Q: The target is a type II toxin-antitoxin system PemK/MazF family toxin from Geobacillus.

Target sequence: MNVKPGDIYDVYFGFEDQPGGKFRPVLIVEIEHNIAAAVAIKITSKGPKAPPTIHDQYRIEIQYYQEAGLTKKPWARCEKFRVFPLFVFNETNKRGTLHPDDFERVYSEYCKLRFFE

Starting minibinder: DDEDDDEGAAGASEEEREIAAKYKRILRLQREAIRAFFRRVAAANPGLSLDELIRSNRGTVRSIRIAVLRAALQ

The two are predicted to dock like this:
Amino acid sequence: MNVKPGDIYDVYFGFEDQPGGKFRPVLIVEIEHNIAAAVAIKITSKGPKAPPTIHDQYRIEIQYYQEAGLTKKPWARCEKFRVFPLFVFNETNKRGTLHPDDFERVYSEYCKLRFFE
Amino acid sequence: DDEDDDEGAAGASEEEREIAAKYKRILRLQREAIRAFFRRVAAANPGLSLDELIRSNRGTVRSIRIAVLRAALQ
């Protein structure tokens, strides 16, 4: 498996307070091969609220989304990052790879959140 | 988008939870080391935006992540 930062996968997310879950796209931002794990950011088709809440502060619009394998206009929720084992990522659940310009903006915002706040 | 959305760690398999817990400590140590690095670099470069600081130091950040990971695994 050749998972790299910028790759987008559909992963299963369980609902927090009830049975079940659904698949959601996530963007790989960091990989730690020595422990077979990655950090990934949730991608959503839901834009910021009007008026924006504090949770919209880290929502980054993805511009080149069709070539990245996304069908609806998406935002990266840079505050919604999770650790995933690498075994959940395979060829059958890969959506595509984020355009470098979009990745740069998303990664930069993720870094601001994680390392400057 | 509503903030009571349908995602989170709930419903994760036991294996996923074990990996997340193991990695959480390493993530914390990496975060602390990288925050300290960026505080120093930002102080030394007050004219640079955060975007410029992050872009210019991706290699160093990667090196810090690797160094912290190696120390944590010893």

A: All structures and outcomes here are computed predictions, not experimental measurements.

Q: What happens on changing Glu3 to Ile and Ala10 to Pro, in the binder's opening loop?

A: Predicted binding is reduced. Glu3 forms salt bridges with target Arg59 and Arg77, which isoleucine cannot do, while Ala10 only grazes the target. The new design cannot be placed reliably, so lost charge pairing is just one possible cause.

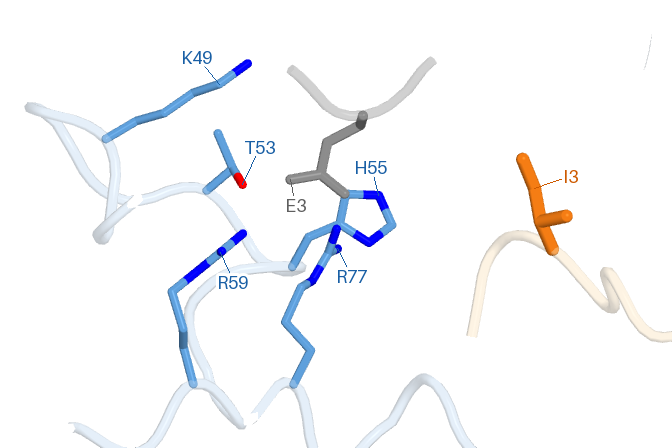
Glu3 to Ile, overlaid on the earlier pose, with the old side chain gray, the new one orange and target residues, including Arg59 and Arg77, blue. In every panel, a dashed line is a polar contact in that particular model; the text counts only contacts that most of the models share.

Q: What about Asp6 to Glu in the loop and Leu50 to Trp in helix 2?

A: Predicted binding is greatly reduced, with no dependable pose. Asp6 pairs with target Arg24, and Leu50 rests against target Lys112 and Phe116. Either larger replacement may fit poorly.

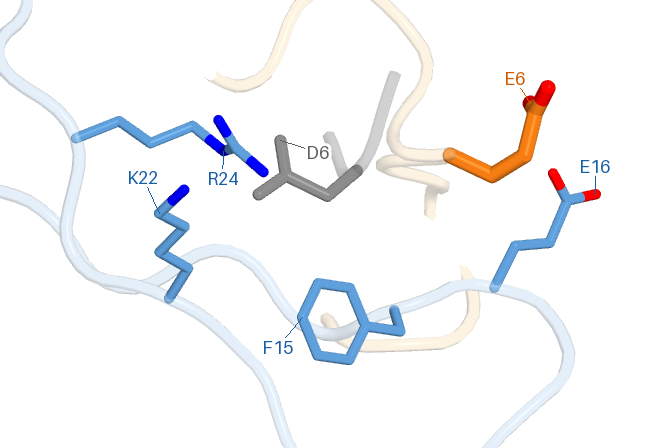
Asp6 to Glu, near target Phe15 and Arg24.

Q: And Gly8 to Asp in the loop, with Ile54 to Val in helix 2?

A: Again, predicted binding is greatly reduced and the placement uncertain. Ile54 nestles against target Ser108, Cys111 and Phe116, a space valine may underfill. Gly8 makes little contact, but replacing it could restrict the loop.

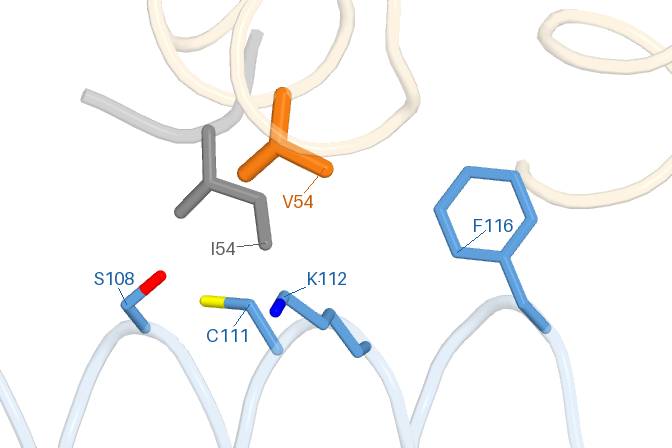
Ile54 to Val, beside target Ser108, Cys111 and Phe116.

Q: How do Asp51 to Glu and Arg58 to Met, both in helix 2, fare?

A: They reduce predicted binding. Asp51 hydrogen-bonds to target Ser108 and pairs with target Lys112; the longer glutamate does neither. Met58 still touches target Tyr107, so position 51 seems the likelier cause, though it is not isolated.

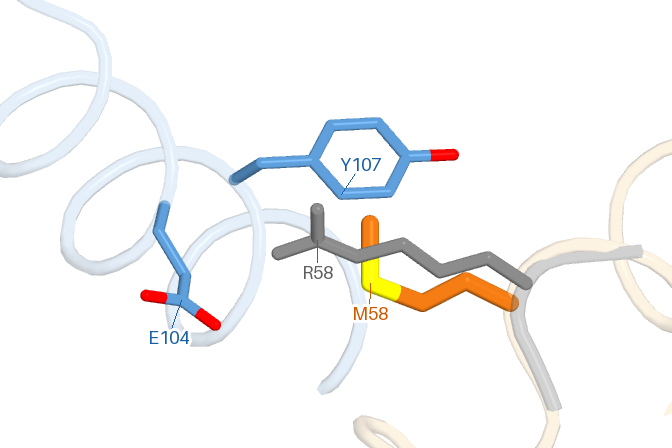
Arg58 to Met, with target Glu104 and Tyr107.

Q: What follows from Tyr23 to Met in helix 1 and Arg55 to Ser in helix 2?

A: Predicted binding is reduced. Methionine keeps much of the tyrosine's packing but loses target Val39 and a hydrogen bond to target Glu32, suggesting that the ring and hydroxyl suit this site. Ser55 gives up only a faint contact with target Glu104.

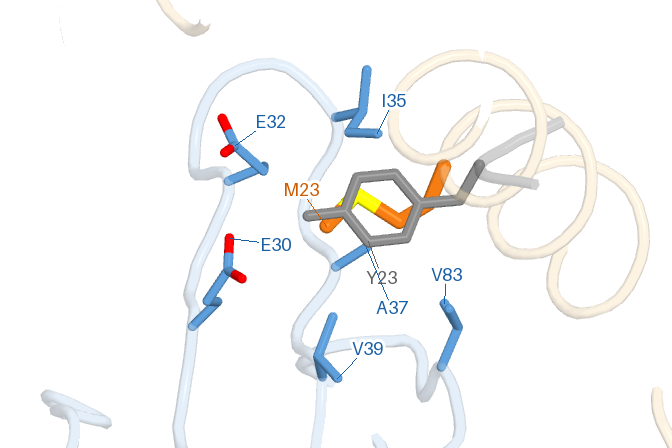
Tyr23 to Met, among target Glu32, Ile35, Val39 and Val83.

Q: What about Asp2 to Asn, Glu3 to Ile and Glu16 to Asp?

A: Predicted binding is sharply reduced, and no reliable pose emerges. The loop sheds negative charge, including Glu3's salt-bridging group, while in helix 1 a shorter Asp16 might not reach target Pro85.

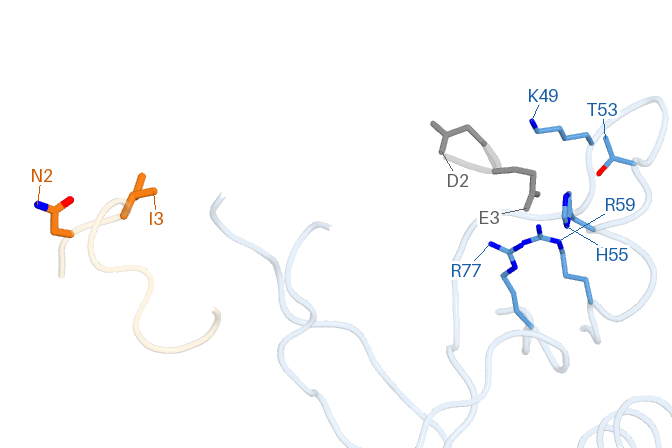
Glu3 to Ile and Asp2 to Asn, overlaid on the earlier pose, with target Arg59 and Arg77.

Q: And Ile19 to Ala with Phe38 to Tyr, both in helix 1?

A: Predicted binding is improved, making this the best design so far, and both changes carry forward. Tyr38 preserves the aromatic packing against target Phe115 and Phe116, while Ala19 lets go of target Pro85. Binder Tyr23 also gains target Ala38, but the contacts do not clearly explain the improvement.

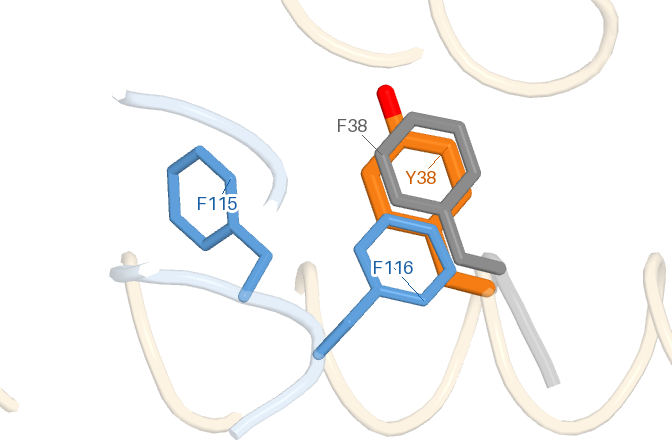
Phe38 to Tyr, beside target Phe115 and Phe116.

Q: From there, what do Asp2 to Asn, Glu7 to Ala and Arg65 to Lys do?

A: Predicted binding is about unchanged, so they are not kept. The loop loses its hydrogen bond to target Thr44 and salt bridge to target Lys42. The binder sits differently, with position 65 in helix 2 leaving target Glu30 and Glu32 for target Phe81 and Val83, which may compensate.

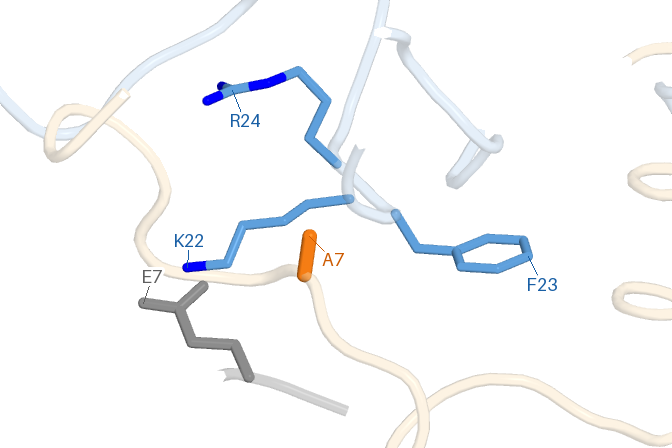
Glu7 to Ala in the new pose, near target Lys22, Phe23 and Arg24.

Q: What about Gln30 to Glu, Ile34 to Pro and Ile54 to Asn?

A: These greatly reduce predicted binding and leave the pose unresolved. Proline may disrupt helix 1 where it meets target Phe115, and Asn54 puts a polar group into a largely hydrophobic contact. Glu30 could also repel target Glu32, the hydrogen-bond partner of binder Gln30.

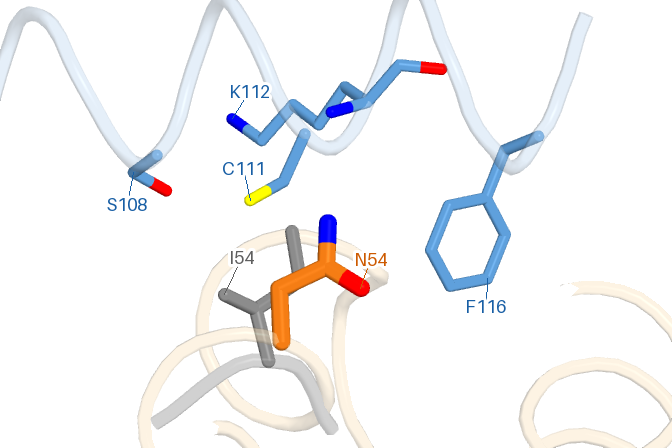
Ile54 to Asn, overlaid on the earlier pose, with target Cys111, Lys112 and Phe116.

Q: How about Gly8 to Asp, Tyr23 to Asn and Arg65 to Leu?

A: Predicted binding is reduced, and the binder settles differently. Position 23 leaves the patch around target Ile35 and Val83 for target Phe81. Arg65's salt bridges disappear, as does Gly8's backbone hydrogen bond to target Gly14. Any of these losses could matter.

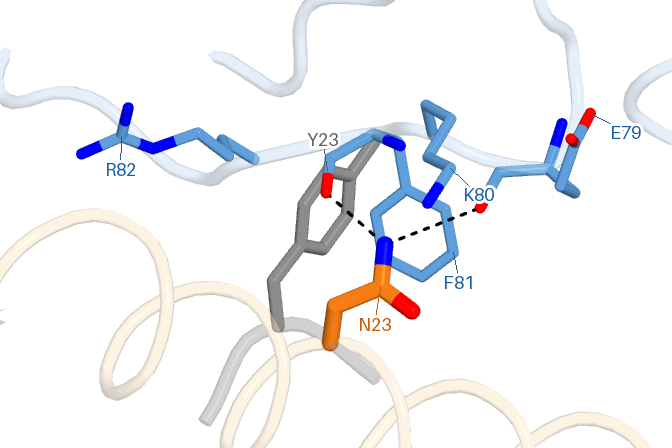
Tyr23 to Asn in the new pose, near target Phe81 and Arg82.

Q: And Glu7 to Ser in the loop, with Leu27 to Ile in helix 1?

A: The pair reduces predicted binding. Serine cannot form the salt bridge to target Lys42. Ile27 keeps target Val83 but loses target Val39 and the backbone hydrogen bond to target Arg114, perhaps because it branches closer to the main chain.

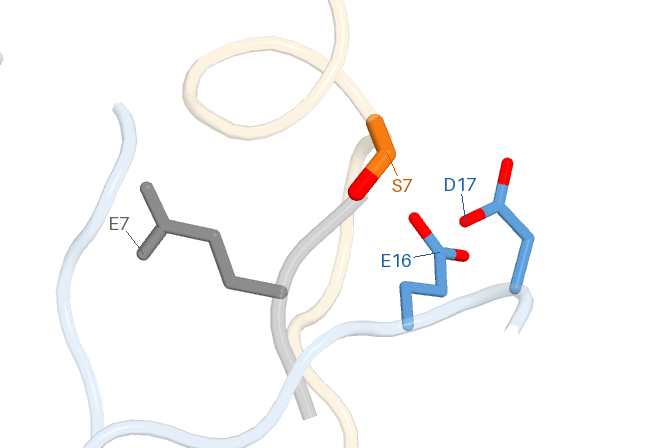
Glu7 to Ser in the new pose, near target Glu16 and Asp17.

Q: What comes of Glu7 to Asp with Leu69 to Phe?

A: Predicted binding is greatly reduced. Asp7 loses hold of target Phe13 and Lys42. In helix 2, Phe69 leans on target Ile35 while binder Ile26 loses that contact, so the ring may be displacing helix 1.

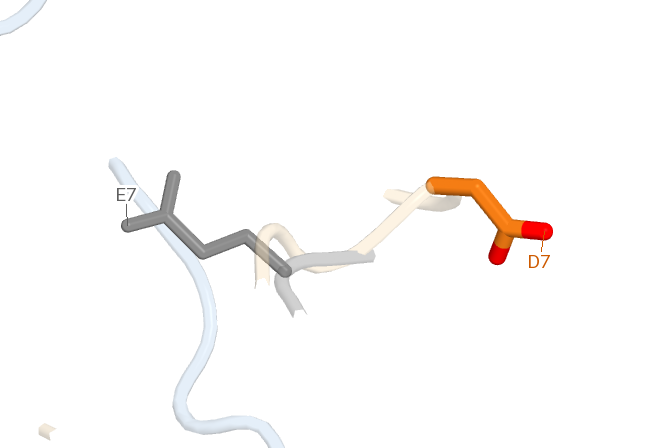
Glu7 to Asp in the new pose, with no target residue close enough to draw.

Q: What about Asp2 to Asn, Ala10 to Pro and Ala20 to Val?

A: Predicted binding is improved, and this becomes the best design so far. Ala20 in helix 1 has no lasting contact, whereas valine, in a shifted pose, reaches target Val83, Phe84 and Pro85. Asn2 and Pro10 only brush the target, so the added hydrophobic packing is a plausible cause, though not tested alone.

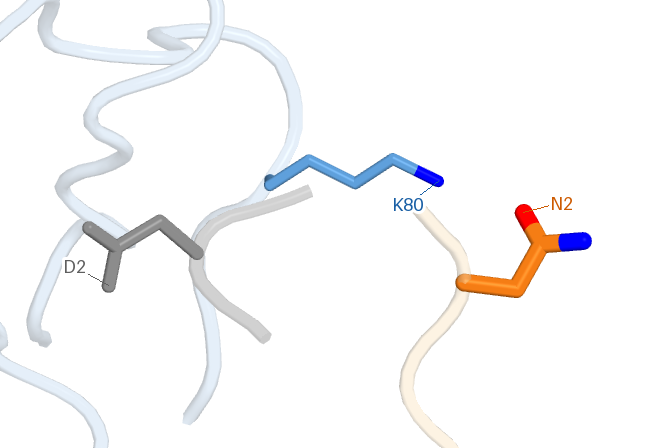
Asp2 to Asn in the new pose, near target Lys80.

Q: Building on that, how do Asp5 to Ala, Tyr23 to Asn and Arg31 to Ala fare?

A: Predicted binding is greatly reduced. The pose changes, with Ala5 meeting target Asp17 and Asn23 again turning to target Phe81. Ala31 lacks arginine's hydrogen bonds to the target backbone at Arg114 and Glu117, so helix 1 probably loses anchoring at both 23 and 31.

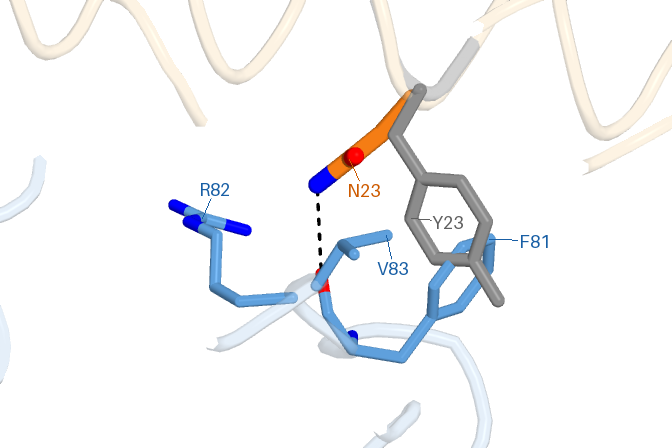
Tyr23 to Asn in the new pose, with target Phe81, Arg82 and Val83.

Q: And Ile34 to Leu with Leu69 to Asp?

A: They strongly reduce predicted binding. Leu34 still meets target Phe115, but Asp69 trades packing against target Ile35 for a negative charge near target Glu32. Repulsion may contribute, and the pose shifts.

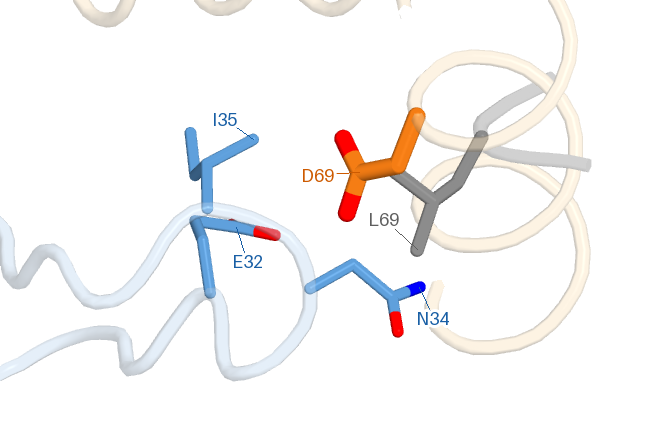
Leu69 to Asp, beside target Glu32, Asn34 and Ile35.

Q: What about Pro10 to Gly and Ile34 to Ala?

A: Predicted binding is greatly reduced, which the contacts do not readily explain. Ala34 still touches target Phe115, though it probably covers less of the ring. Position 10 remains peripheral, but glycine may loosen the loop.

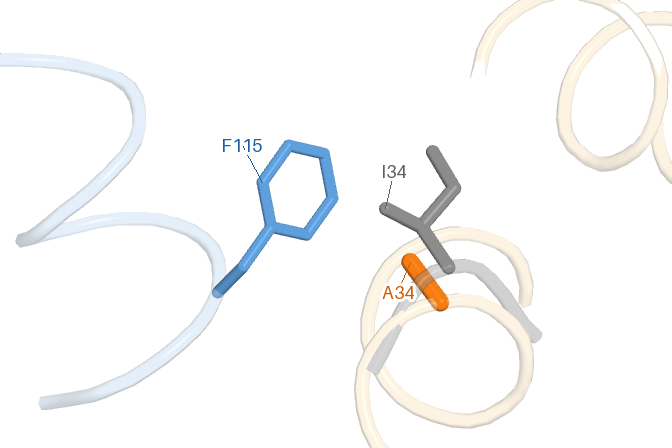
Ile34 to Ala, next to target Phe115.

Q: What happens with Arg31 to Gln, Asp51 to Tyr and Arg65 to Val?

A: There is a large reduction in predicted binding. The binder adopts another pose, without Arg31's hydrogen bonds or the salt bridges from Asp51 to target Lys112 and from Arg65 to target Glu30. Together these polar links may set its orientation.

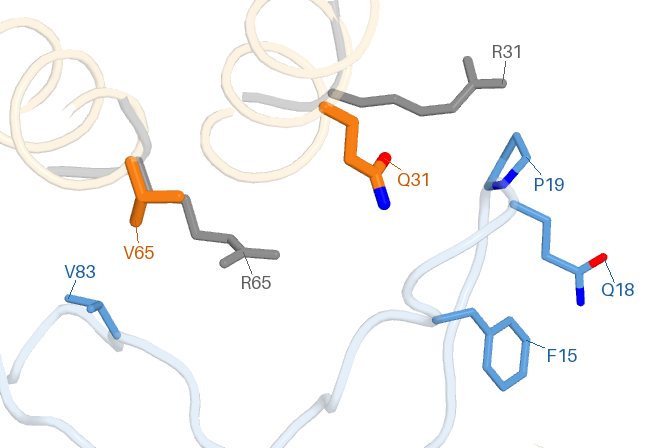
Arg31 to Gln and Arg65 to Val in the new pose, with target Phe15, Gln18, Pro19 and Val83.

Q: And Arg65 to Lys with Ile66 to Ala, in helix 2?

A: Predicted binding is improved, and both changes are kept. Lysine retains the salt bridge to target Glu30 but drops the hydrogen bond to target Tyr107. Position 66 has no persistent target contact either way, so the contacts leave the gain unexplained.

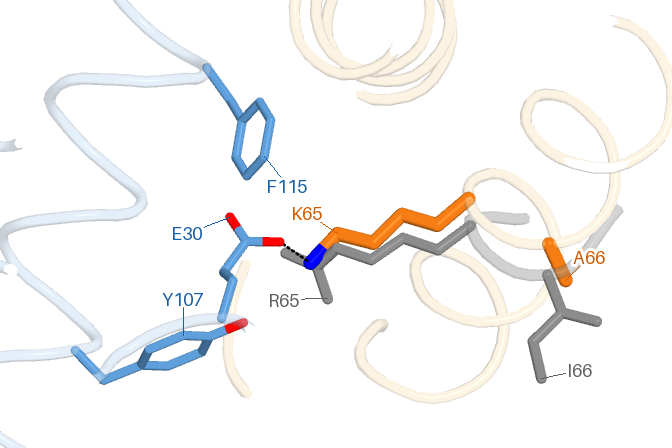
Arg65 to Lys and Ile66 to Ala, with target Glu30, Tyr107 and Phe115.

Q: Which design is best overall?

A: That one, with predicted binding greatly improved over the start and a confidently modelled interface. It carries Asp2 to Asn, Ala10 to Pro, Ile19 to Ala, Ala20 to Val, Phe38 to Tyr, Arg65 to Lys and Ile66 to Ala.

Final sequence: DNEDDDEGAPGASEEEREAVAKYKRILRLQREAIRAFYRRVAAANPGLSLDELIRSNRGTVRSIKAAVLRAALQ

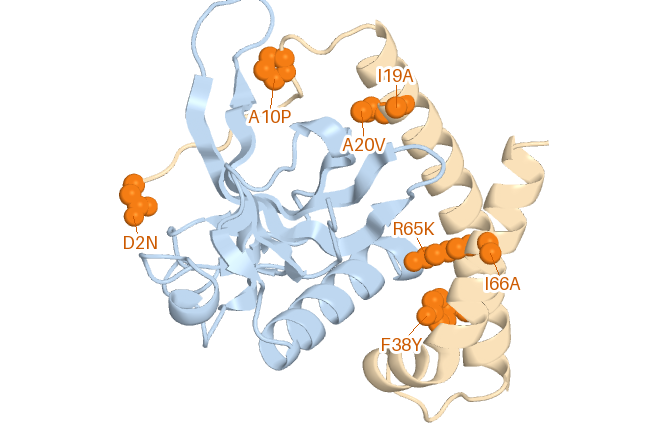
The final complex, with the target pale blue, the binder pale orange and side chains that differ from the start as orange spheres.

Q: What does this target want from a binder?

A: The predictions favor covering two hydrophobic patches. Binder Val20, Tyr23, Ile26 and Leu27 cover the one formed by target Ile35, Val39 and Val83 to Pro85. Binder Ile34, Tyr38, Leu50 and Ile54 bring aliphatic and aromatic groups to target Phe115 and Phe116.

Around these, they favor Arg31 for bonding to the target backbone, a short acid at 51 for target Lys112, and a positive charge at 65 for target Glu30.

Because the changes come in groups, individual lessons are inferences. Still, the predictions favor keeping tyrosine at 23 and isoleucine at 34 and 54, and avoiding proline within helix 1, small polar groups at the hydrophobic anchors, and an acid or bulky ring at binder position 69.